A nanobody against a Legionella BRCT domain, mutation by mutation

One leucine, on a helix of the target, is touched by all three CDR loops of the starting nanobody. Around it lie histidines, glutamates and several lysine-bearing loops. The target is a BRCT domain-containing protein from Legionella, possibly just one domain of it. Nothing here rests on measurement: every structure and every effect on binding is a prediction.

Target sequence: MPFYKRHKFKFDNLSSLEDVSNKFFYLSGNFIGKKKKDLAAEIESLGGKCQDLNKKPVVKPSQTDYLVIGGNGYVDPTHGKNYQKVAQWNEQNPSKKIPIIHQLHCEELLAKLSSTYRP

Starting nanobody: QVQLQESGGGLVQAGGSLRLSCAASGSTSSIVLTGWYRQAPGKEREFVAAITWHGRLYYADSVKGRFTISRDNAKNTVYLQMNSLKPEDTAVYYCAVLLSYYDPGFYWGQGTQVTVSS

Folding the sequences together gives this model.
């Protein structure tokens, strides 16, 4: 079933990541063109934190600042358990929603922080 | 609304080269990524290469050093230059575009067959 036919789900469209120091990123799903460990290393180099990629824990929304979904875009993220937990948290906690962002959007935002982005 | 026209597939001997093209028309100014995926019989569709609107390049490990993705903005066309082709590169190659990071889902082309004979 084509993923794009499920038009109710939308990733969050953030204008910036203000300060990633001590922010917790949960990396979920199949990543396009990059391994999760490589993105985790980039986040950690900027002072952020990621889940233990070897133990693969289920997301803990109360301890999570961003959910990043892999950009391998023919797979529907709404069927994933990590997405479902964060989505449920966001419905129950509208004043403390966790942004759910696309891998490539996250990478662009991180590049802006490292000053590697050139318009 | 975007339309994709793929071309450049065919039969080639191992070690040979092909160049695939993906010409986009319609509402192309909102394209944030154009990519190539491939699907061999009995296998899942897999990522090959992509280029973002900023010009960042992504490659699957299996094609690094052999395939090059590029873009001609004047023609709204993305190319996949495939060198040193191997029989395991045999697949239907699909062009895909992402129109937004927040409204997910690729728009897919019809696919073009690439067959690499030994």
């Amino acid at each position: 079933m084509p993923f794009y036919k499920r038009h109710k789900f939308k990733f969050d469209n953030l204008s910036s990541l203000e300060d990633v120091s001590n922010k917790f990123f949960y990396l979920s799903g199949n990543f396009i063109g990059k391994k999760k460990k490589d993105l985790a290393a980039e986040i950690e180099s900027l002072g952020g934190k990621c889940q233990d990629l070897n133990k693969k824990p289920v997301v803990k929304p109360s301890q999570t600042d961003y959910l990043v979904i892999g950009g391998n875009g023919y797979v529907d993220p709404t069927h994933g358990k990590n997405y479902q937990k964060v989505a449920q948290w966001n419905e129950q906690n509208p004043s403390k929603k966790i942004p759910i962002i696309h891998q490539l959007h996250c990478e662009e935002l991180l590049a802006k922080l490292s000053s590697t982005y050139r318009p | 609304q975007v339309q994709l026209q793929e071309s450049g597939g065919g039969l080639v001997q191992a070690g040979g080269s092909l160049r695939l093209s993906c010409a986009a028309s319609g509402s192309t100014s909102s394209i944030v990524l154009t990519g190539w995926y491939r699907q061999a019989p009995g296998k899942e569709r897999e990522f090959v290469a992509a280029i973002t609107w900023h010009g960042r390049l992504y490659y699957a490990d299996s094609v690094k050093g052999r395939f090059t993705i590029s873009r001609d903005n004047a023609k709204n066309t993305v190319y996949l230059q495939m060198n040193s082709l191997k029989p395991e590169d045999t697949a239907v190659y699909y062009c895909a575009v992402l129109l937004s990071y927040y409204d997910p889902g690729f728009y897919w082309g019809q696919g073009t067959q690439v067959t690499v004979s030994s």

Residues are numbered sequentially along each chain, not by an antibody scheme. All mutations are in the binder, and each mutant is compared with the template, the best design so far.

What does L33I/Y101F/Y102Q do? Binder Leu33, in CDR1, rests on that central leucine, target Leu104. In CDR3, Tyr101 packs against target Leu104, His105 and Glu108 and hydrogen-bonds to the glutamate, while Tyr102 lies on target Phe11 and Asn13 and makes a backbone-to-backbone hydrogen bond with Phe11.

Result: Computed binding goes down, and the pose shifts. Ile33 keeps target Leu104 and adds Glu108, but Phe101 only grazes target Lys112 and Gln102 holds nothing steadily. Losing the CDR3 attachments is a likely cause, though no single mutation can be blamed.

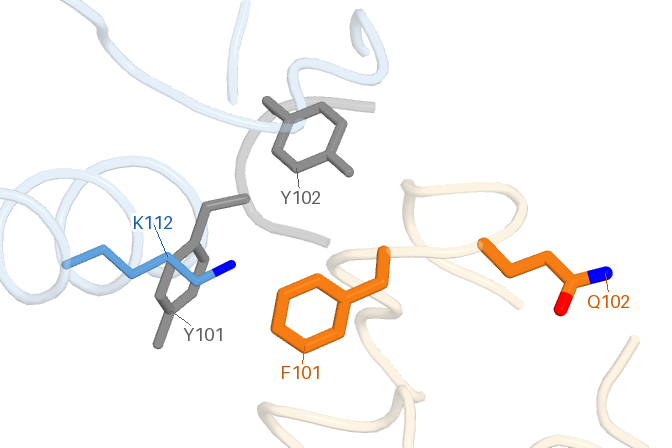
Y101F/Y102Q near target Lys112, with the old binder laid onto the new pose; old side chains are gray, new ones orange and target residues blue. The close-ups each come from a single predicted structure, whose polar contacts are dashed; the text follows the consensus of the predictions, so the two can differ.

How does G105T fare? Gly105, in CDR3, just brushes target Phe3 and Tyr4.

Result: Predicted binding is essentially unchanged. Thr105 finds no lasting partner, which suggests that this position lies outside the working interface.

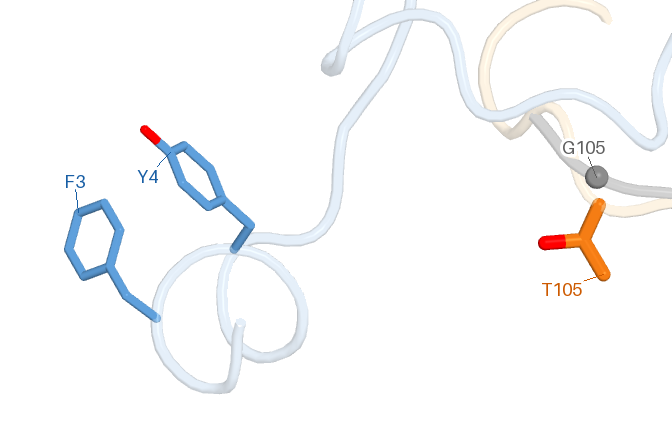
G105T with target Phe3 and Tyr4.

What follows from P104N? Pro104 of CDR3 sits against target Phe9 and Phe11.

Result: Predicted binding is greatly reduced, and the mutant cannot be placed reliably on the target. Proline offers a nonpolar ring to the phenylalanines and restricts the loop backbone; polar, flexible asparagine probably serves neither purpose.

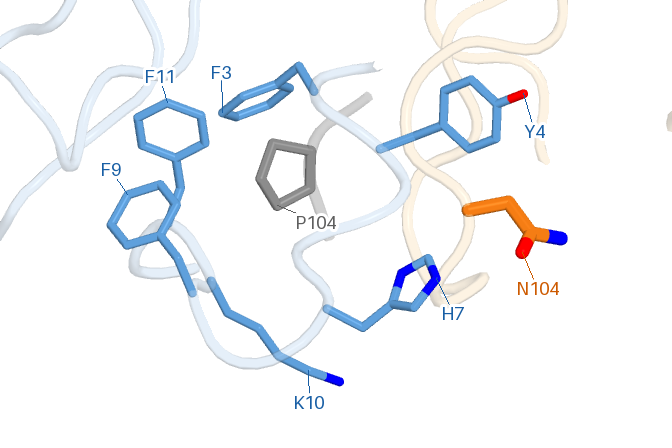
P104N laid onto the template's pose, with target Phe9, Lys10 and Phe11.

What is the effect of H54G/Y101L/G105K? His54, in CDR2, leans on target Glu108. Binder Tyr101 bonds to the same glutamate and covers target Leu104 and His105, and Gly105 is barely in contact.

Result: Computed binding stays about level. Gly54 and Lys105 have no steady partners, while Leu101 packs on target His102, Leu104 and His105. The contacts with Glu108 seem dispensable, unless gains and losses cancel.

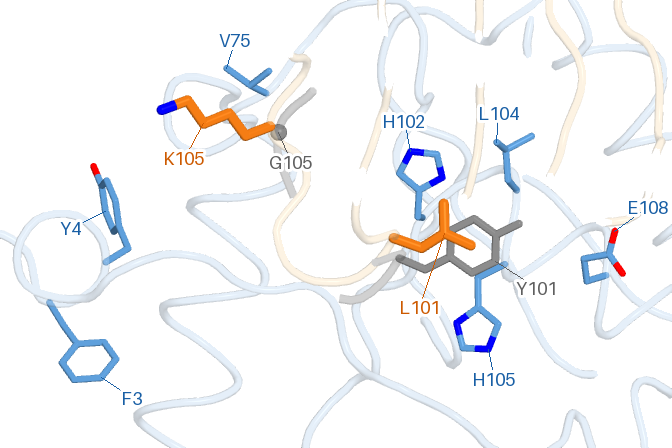
Y101L/G105K with target Phe3, Tyr4, His102, Leu104, His105 and Glu108.

What about Y101V alone? It replaces the binder tyrosine that spans target Leu104, His105 and Glu108.

Result: Predicted binding is improved, and Y101V enters the template. Val101 gives up Glu108 and settles on target His102, Leu104 and His105. Next door, binder Tyr102 trades its packing on target Phe11 for His105 and a hydrogen bond to Asn13. A compact nonpolar side chain may fit this patch better and let its neighbor resettle. Leucine made the same contacts without a gain, but it came with other mutations.

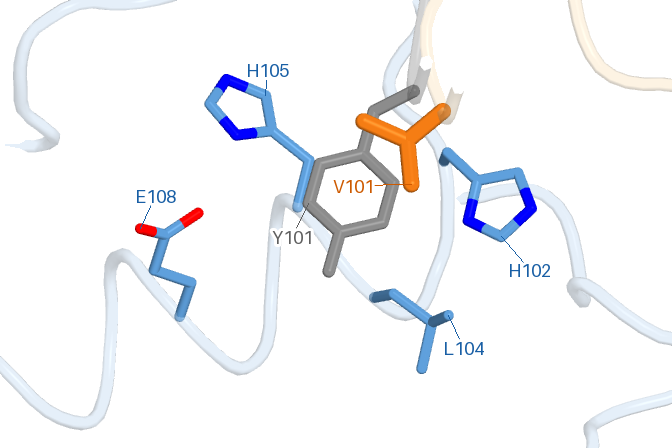
Y101V with target His102, Leu104, His105 and Glu108.

How does Y58L/L98I/P104N compare? Tyr58, in CDR2, packs on target Gly33 and hydrogen-bonds to Glu107. In CDR3, Leu98 skims target His102 and Leu104, and Pro104 rests on Phe11.

Result: Computed binding drops steeply, with no dependable pose. P104N did that by itself earlier, so little can be concluded about the other mutations, although leucine cannot supply the tyrosine's hydrogen bond.

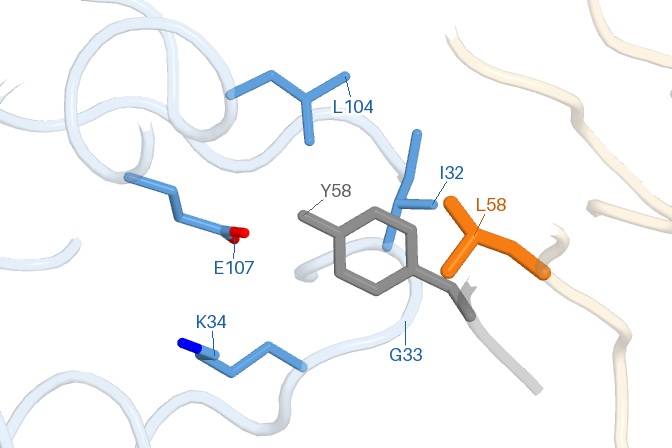
Y58L with target Ile32, Gly33, Lys34, Leu104 and Glu107.

What happens with Y102F/G105R/F106W, all in CDR3? Tyr102 bonds to the backbone of target Phe11 and to Asn13, and packs on Asn13 and His105. Gly105 is free, and Phe106 lies on target Gly73.

Result: Computed binding goes up, and this mutant becomes the template. Phe102 keeps the backbone bond and covers target Asp12, Asn13 and His105, so the hydroxyl appears unnecessary. Trp106 stays on target Gly73 and adds a hydrogen bond to its backbone, which an indole NH can donate and a phenyl ring cannot. Arg105 has no steady contact. The credit cannot be divided.

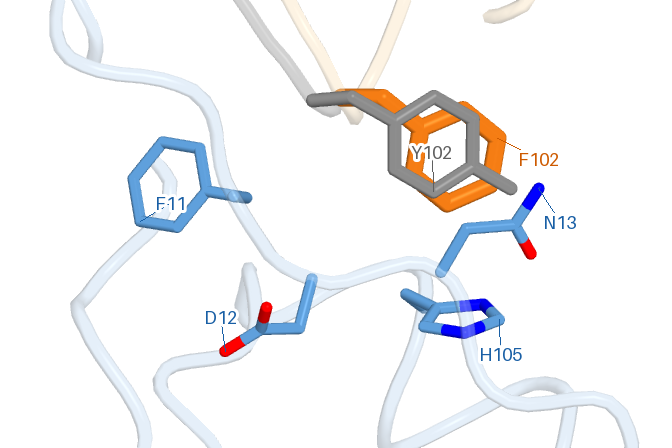
Y102F with target Phe11, Asp12, Asn13 and His105.

Where does W53S/H54G/R105P lead? Trp53 and His54 of CDR2 touch target Glu108 only lightly, and binder Arg105 has no partner.

Result: Predicted binding is sharply reduced. None of the new residues engages the target, and framework Tyr37 gains packing on target Asn72, so the contacts do not explain the loss. One possibility is that a second proline, directly after binder Pro104, distorts CDR3.

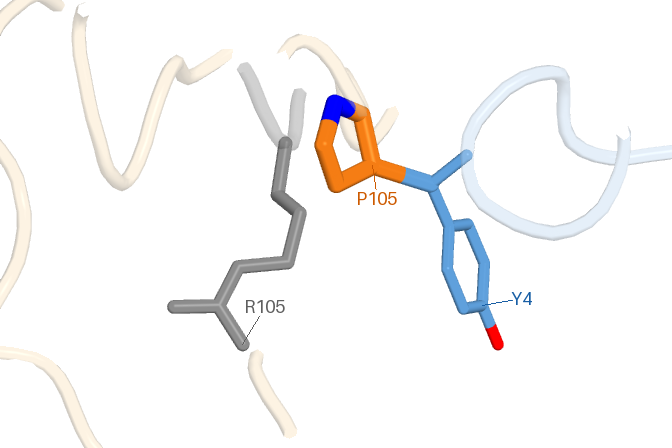
R105P with target Tyr4.

What does W53R/L99T/D103E bring? Binder Trp53 grazes target Glu108. In CDR3, Leu99 makes no steady contact and Asp103 packs against target Lys10.

Result: Predicted binding is improved, and all three mutations are carried into the template. Glu103 keeps that packing and forms salt bridges with target Lys8 and Lys10, plausibly because its extra methylene brings the charge within reach. Arg53 and Thr99 hold nothing, making the glutamate the likeliest contributor, though it is not tested alone.

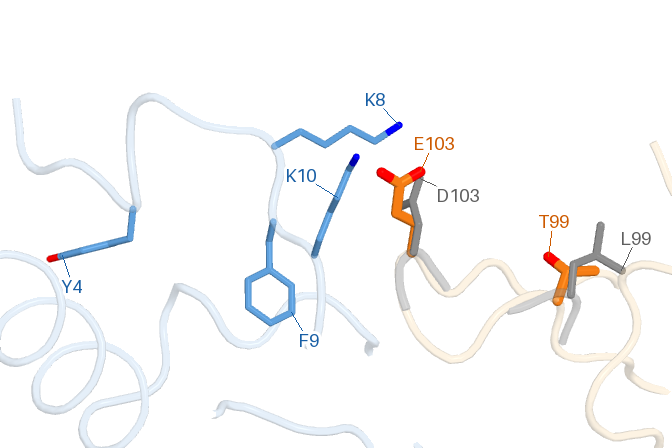
D103E/L99T with target Tyr4, Lys8, Phe9 and Lys10.

How does L57I/E103Q/W106H perform? Leu57, in CDR2, has no target partner. Binder Glu103 pairs with target Lys8 and Lys10, and in this template Trp106 packs on target Ile32.

Result: Computed binding goes down a long way. Gln103 still lies on target Lys10 but, being neutral, forms no salt bridges. His106 leaves Ile32 for target Tyr74 and the Gly73 backbone, and Ile57 stays free. The lost charge and the lost hydrophobic contact may both matter.

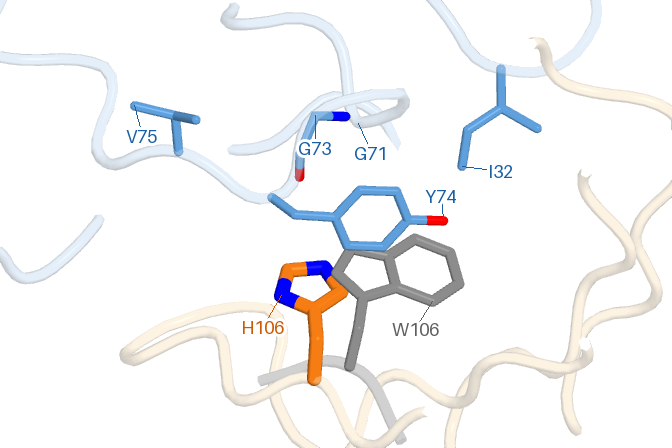
W106H with target Ile32, Gly71, Gly73, Tyr74 and Val75.

What comes of T52Y/F102E/E103D? Thr52, in CDR2, is out of steady contact. Binder Phe102 bonds to the target Phe11 backbone and covers Asp12, Asn13 and His105, while Glu103 bridges to the lysines.

Result: Predicted binding is heavily reduced, and no convincing pose emerges. Aspartate at 103 was compatible with docking in earlier templates, so suspicion falls elsewhere. Glu102 would put a negative charge beside target Asp12, and bulky Tyr52 might crowd the interface.

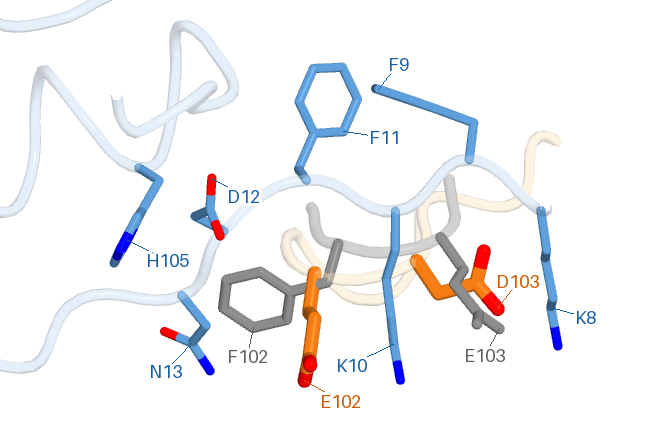
F102E/E103D with target Lys8, Lys10, Phe11, Asp12, Asn13 and His105.

What does H54G/F102Y/R105K change? Binder His54 now hydrogen-bonds to target Glu108, Phe102 lies across target Asp12, Asn13 and His105, and Arg105 sits near the like charge of target Lys8.

Result: There is no appreciable change in predicted binding, and the template stands. Tyr102 retains the phenylalanine's contacts and adds a hydrogen bond to target Asn13; Gly54 and Lys105 have no steady partners. Either aromatic ring seems to serve at 102, and His54 again looks expendable.

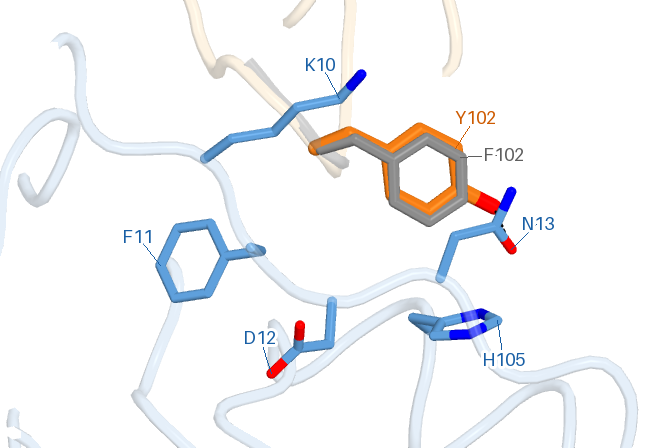
F102Y with target Lys10, Phe11, Asp12, Asn13 and His105.

How does L33M/F102N/E103F fare? Binder Leu33 packs on target Ile32 and Leu104, Phe102 on target Asp12, Asn13 and His105, and Glu103 pairs with target Lys8 and Lys10.

Result: Computed binding goes down. Met33 preserves the leucine's contacts. Asn102 keeps the backbone bond to target Phe11 but none of the packing, and Phe103 lies along target Lys8, Phe9 and Lys10 without salt bridges. Binder Val101 also slides from target Leu104 to His105. Apparently the backbone bond and new nonpolar contact cannot make up for the missing ring at 102 and charge at 103.

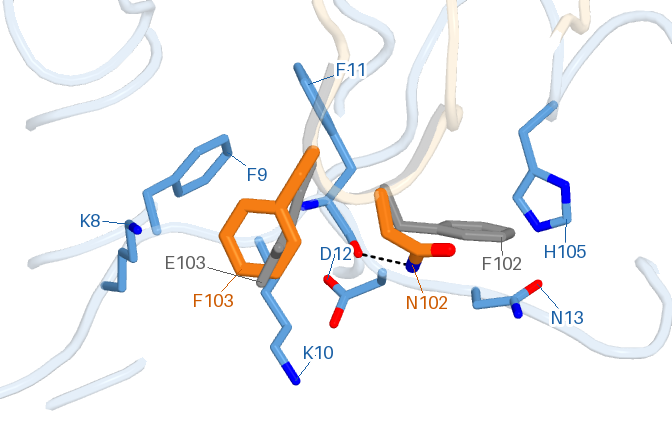
F102N/E103F with target Lys8, Phe9, Lys10, Phe11, Asp12, Asn13 and His105.

What is the effect of H54F/R56S/L98Y? In CDR2, His54 bonds to target Glu108 and Arg56 lies near the like-charged target Lys34. Binder Leu98 skims target His102 and Leu104.

Result: Predicted binding is much reduced. Yet Phe54 still packs on target Glu108, Ser56 removes a possible repulsion, and Tyr98 packs on target His102 and Leu104 with a hydrogen bond to the histidine. These contacts do not account for the drop; perhaps the tyrosine is too large for its place.

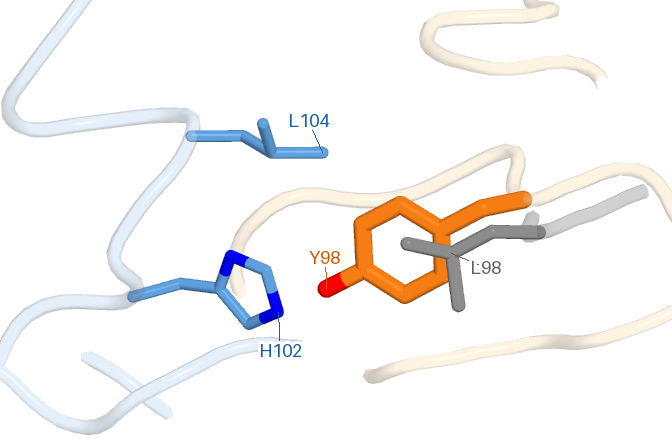
L98Y with target His102 and Leu104.

And L98Y/F102Y/W106Y? Binder Leu98 lightly touches target His102 and Leu104, Phe102 covers target Asp12, Asn13 and His105, and Trp106 rests on target Ile32.

Result: Computed binding falls markedly. Tyr98 again bonds to target His102, Tyr102 bonds to Asn13 but leaves Asp12, and Tyr106 lies on Gly73 instead of Ile32. The pose shifts, and framework Tyr37 loses a hydrogen bond to target Asn72. Since F102Y was tolerated before, the tyrosines at 98 and 106 are the likelier causes.

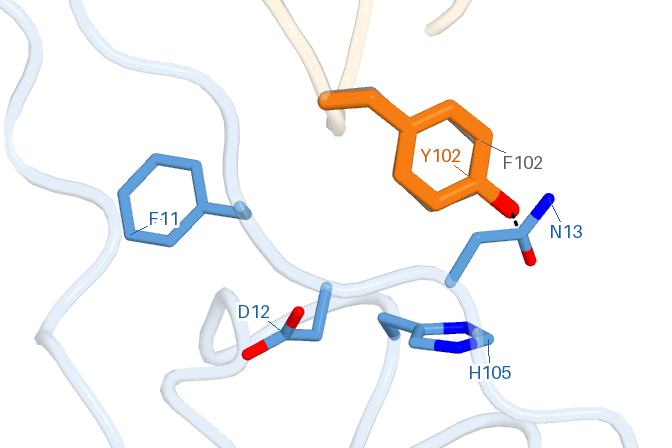
F102Y with target Phe11, Asp12, Asn13 and His105.

What does R53S do? Arg53, in CDR2, has no steady contact with the target.

Result: Predicted binding is about the same. Ser53 is equally unengaged, which suggests that the arginine contributed little to the earlier gain from W53R/L99T/D103E.

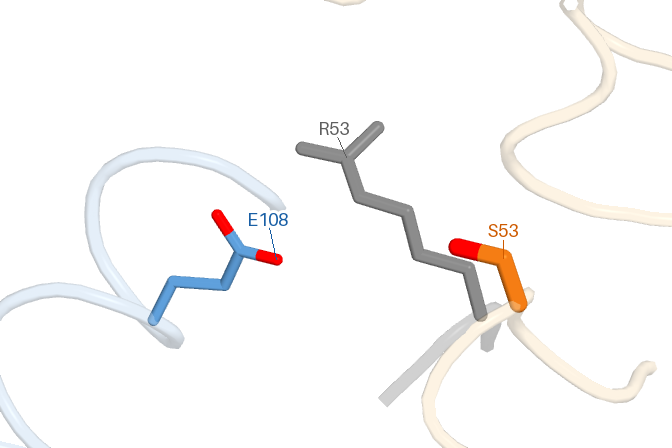
R53S with target Glu108.

What follows from L33F/R53N/P104W? Binder Leu33 touches target Ile32 and Leu104, Arg53 is free, and Pro104 packs on target Phe11.

Result: Computed binding plunges, and the docking becomes uncertain. Every replacement of Pro104 has ended this way, whether polar or aromatic, hinting that proline's shape and backbone restraint matter more than hydrophobicity alone. Phe33 could also be too bulky.

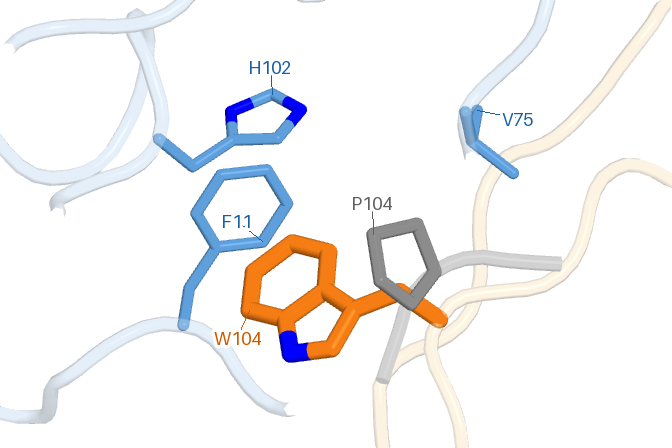
P104W laid onto the template's pose, with target Phe11, Val75 and His102.

How does L33Q/L57I/W106Y compare? Binder Leu33 and Trp106 both pack on target Ile32, Leu33 also meets target Leu104, and Leu57 has no partner.

Result: Predicted binding is reduced by a wide margin. Gln33 keeps only target Leu104, Tyr106 turns to target Tyr74 and the Gly71 backbone, and Ile57 remains free. Both mutated contacts with Ile32 are gone, and although binder Tyr58 picks it up, that apparently does not compensate.

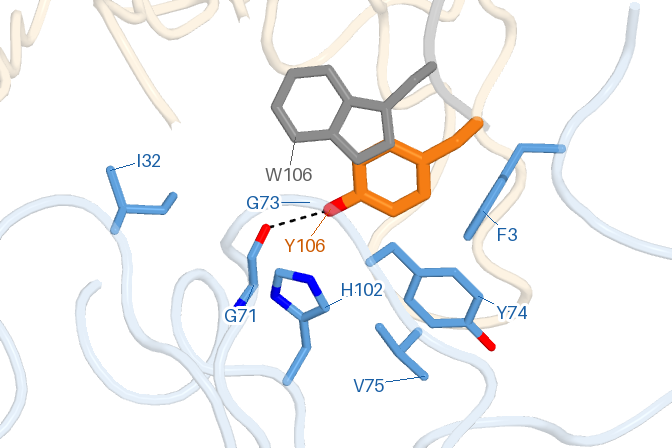
W106Y with target Ile32, Gly71, Gly73 and Tyr74.

What about W106V alone? It replaces the CDR3 tryptophan that lies on target Ile32.

Result: Computed binding goes down. Val106 makes no steady contact, probably because it is too short. This single mutation shows that the tryptophan contributes in the model.

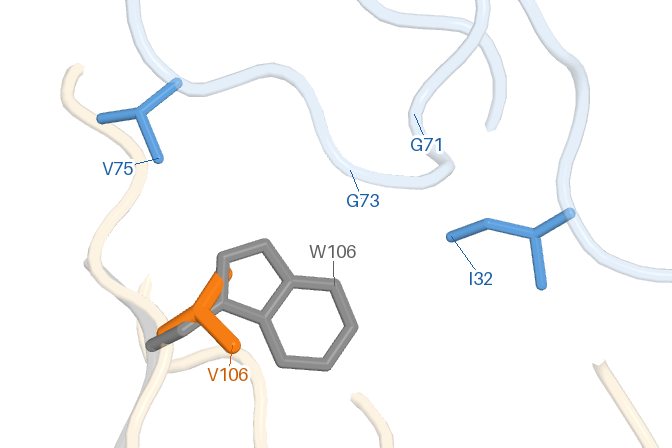
W106V with target Ile32, Gly71, Gly73 and Val75.

The best design overall carries W53R/L99T/Y101V/Y102F/D103E/G105R/F106W. Its predicted binding is far better than that of the starting nanobody, and its interface is modelled with confidence.

Final nanobody: QVQLQESGGGLVQAGGSLRLSCAASGSTSSIVLTGWYRQAPGKEREFVAAITRHGRLYYADSVKGRFTISRDNAKNTVYLQMNSLKPEDTAVYYCAVLTSVFEPRWYWGQGTQVTVSS

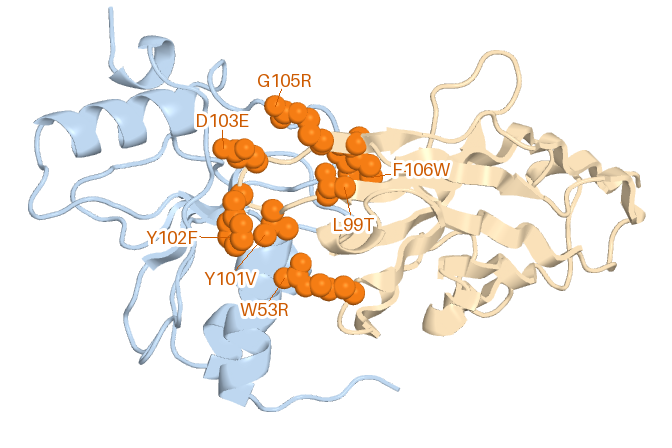
The whole final complex, with the target pale blue, the binder pale orange and side chains that differ from the start as orange spheres.

For this target, the predictions favor an interface carried mainly by CDR3. Binder position 101 is best served by a compact nonpolar residue, valine, against target His102 and Leu104. Position 102 suits phenylalanine or tyrosine, lying over target Asp12, Asn13 and His105 with its backbone bonded to Phe11. Glutamate at 103 reaches target Lys8 and Lys10, proline at 104 rests on target Phe11, and tryptophan at 106 covers target Ile32.

Around this core, the model retains binder Leu33 on target Ile32 and Leu104, and Tyr58 bonded to target Glu107. The framework adds Phe47 on target Ile32 and Gly33, Tyr37 bonded to target Asn72, and Asp61 paired with target Lys35. None of these is tested alone. Binder positions 53, 54 and 105 appear more permissive.

The predictions argue most directly against replacing binder Pro104 or shrinking Trp106. On the weaker evidence of combined mutations, they also disfavor a nonaromatic polar residue at 102, loss of the charge at 103, proline at 105 and tyrosine at 98, even though that tyrosine adds contacts.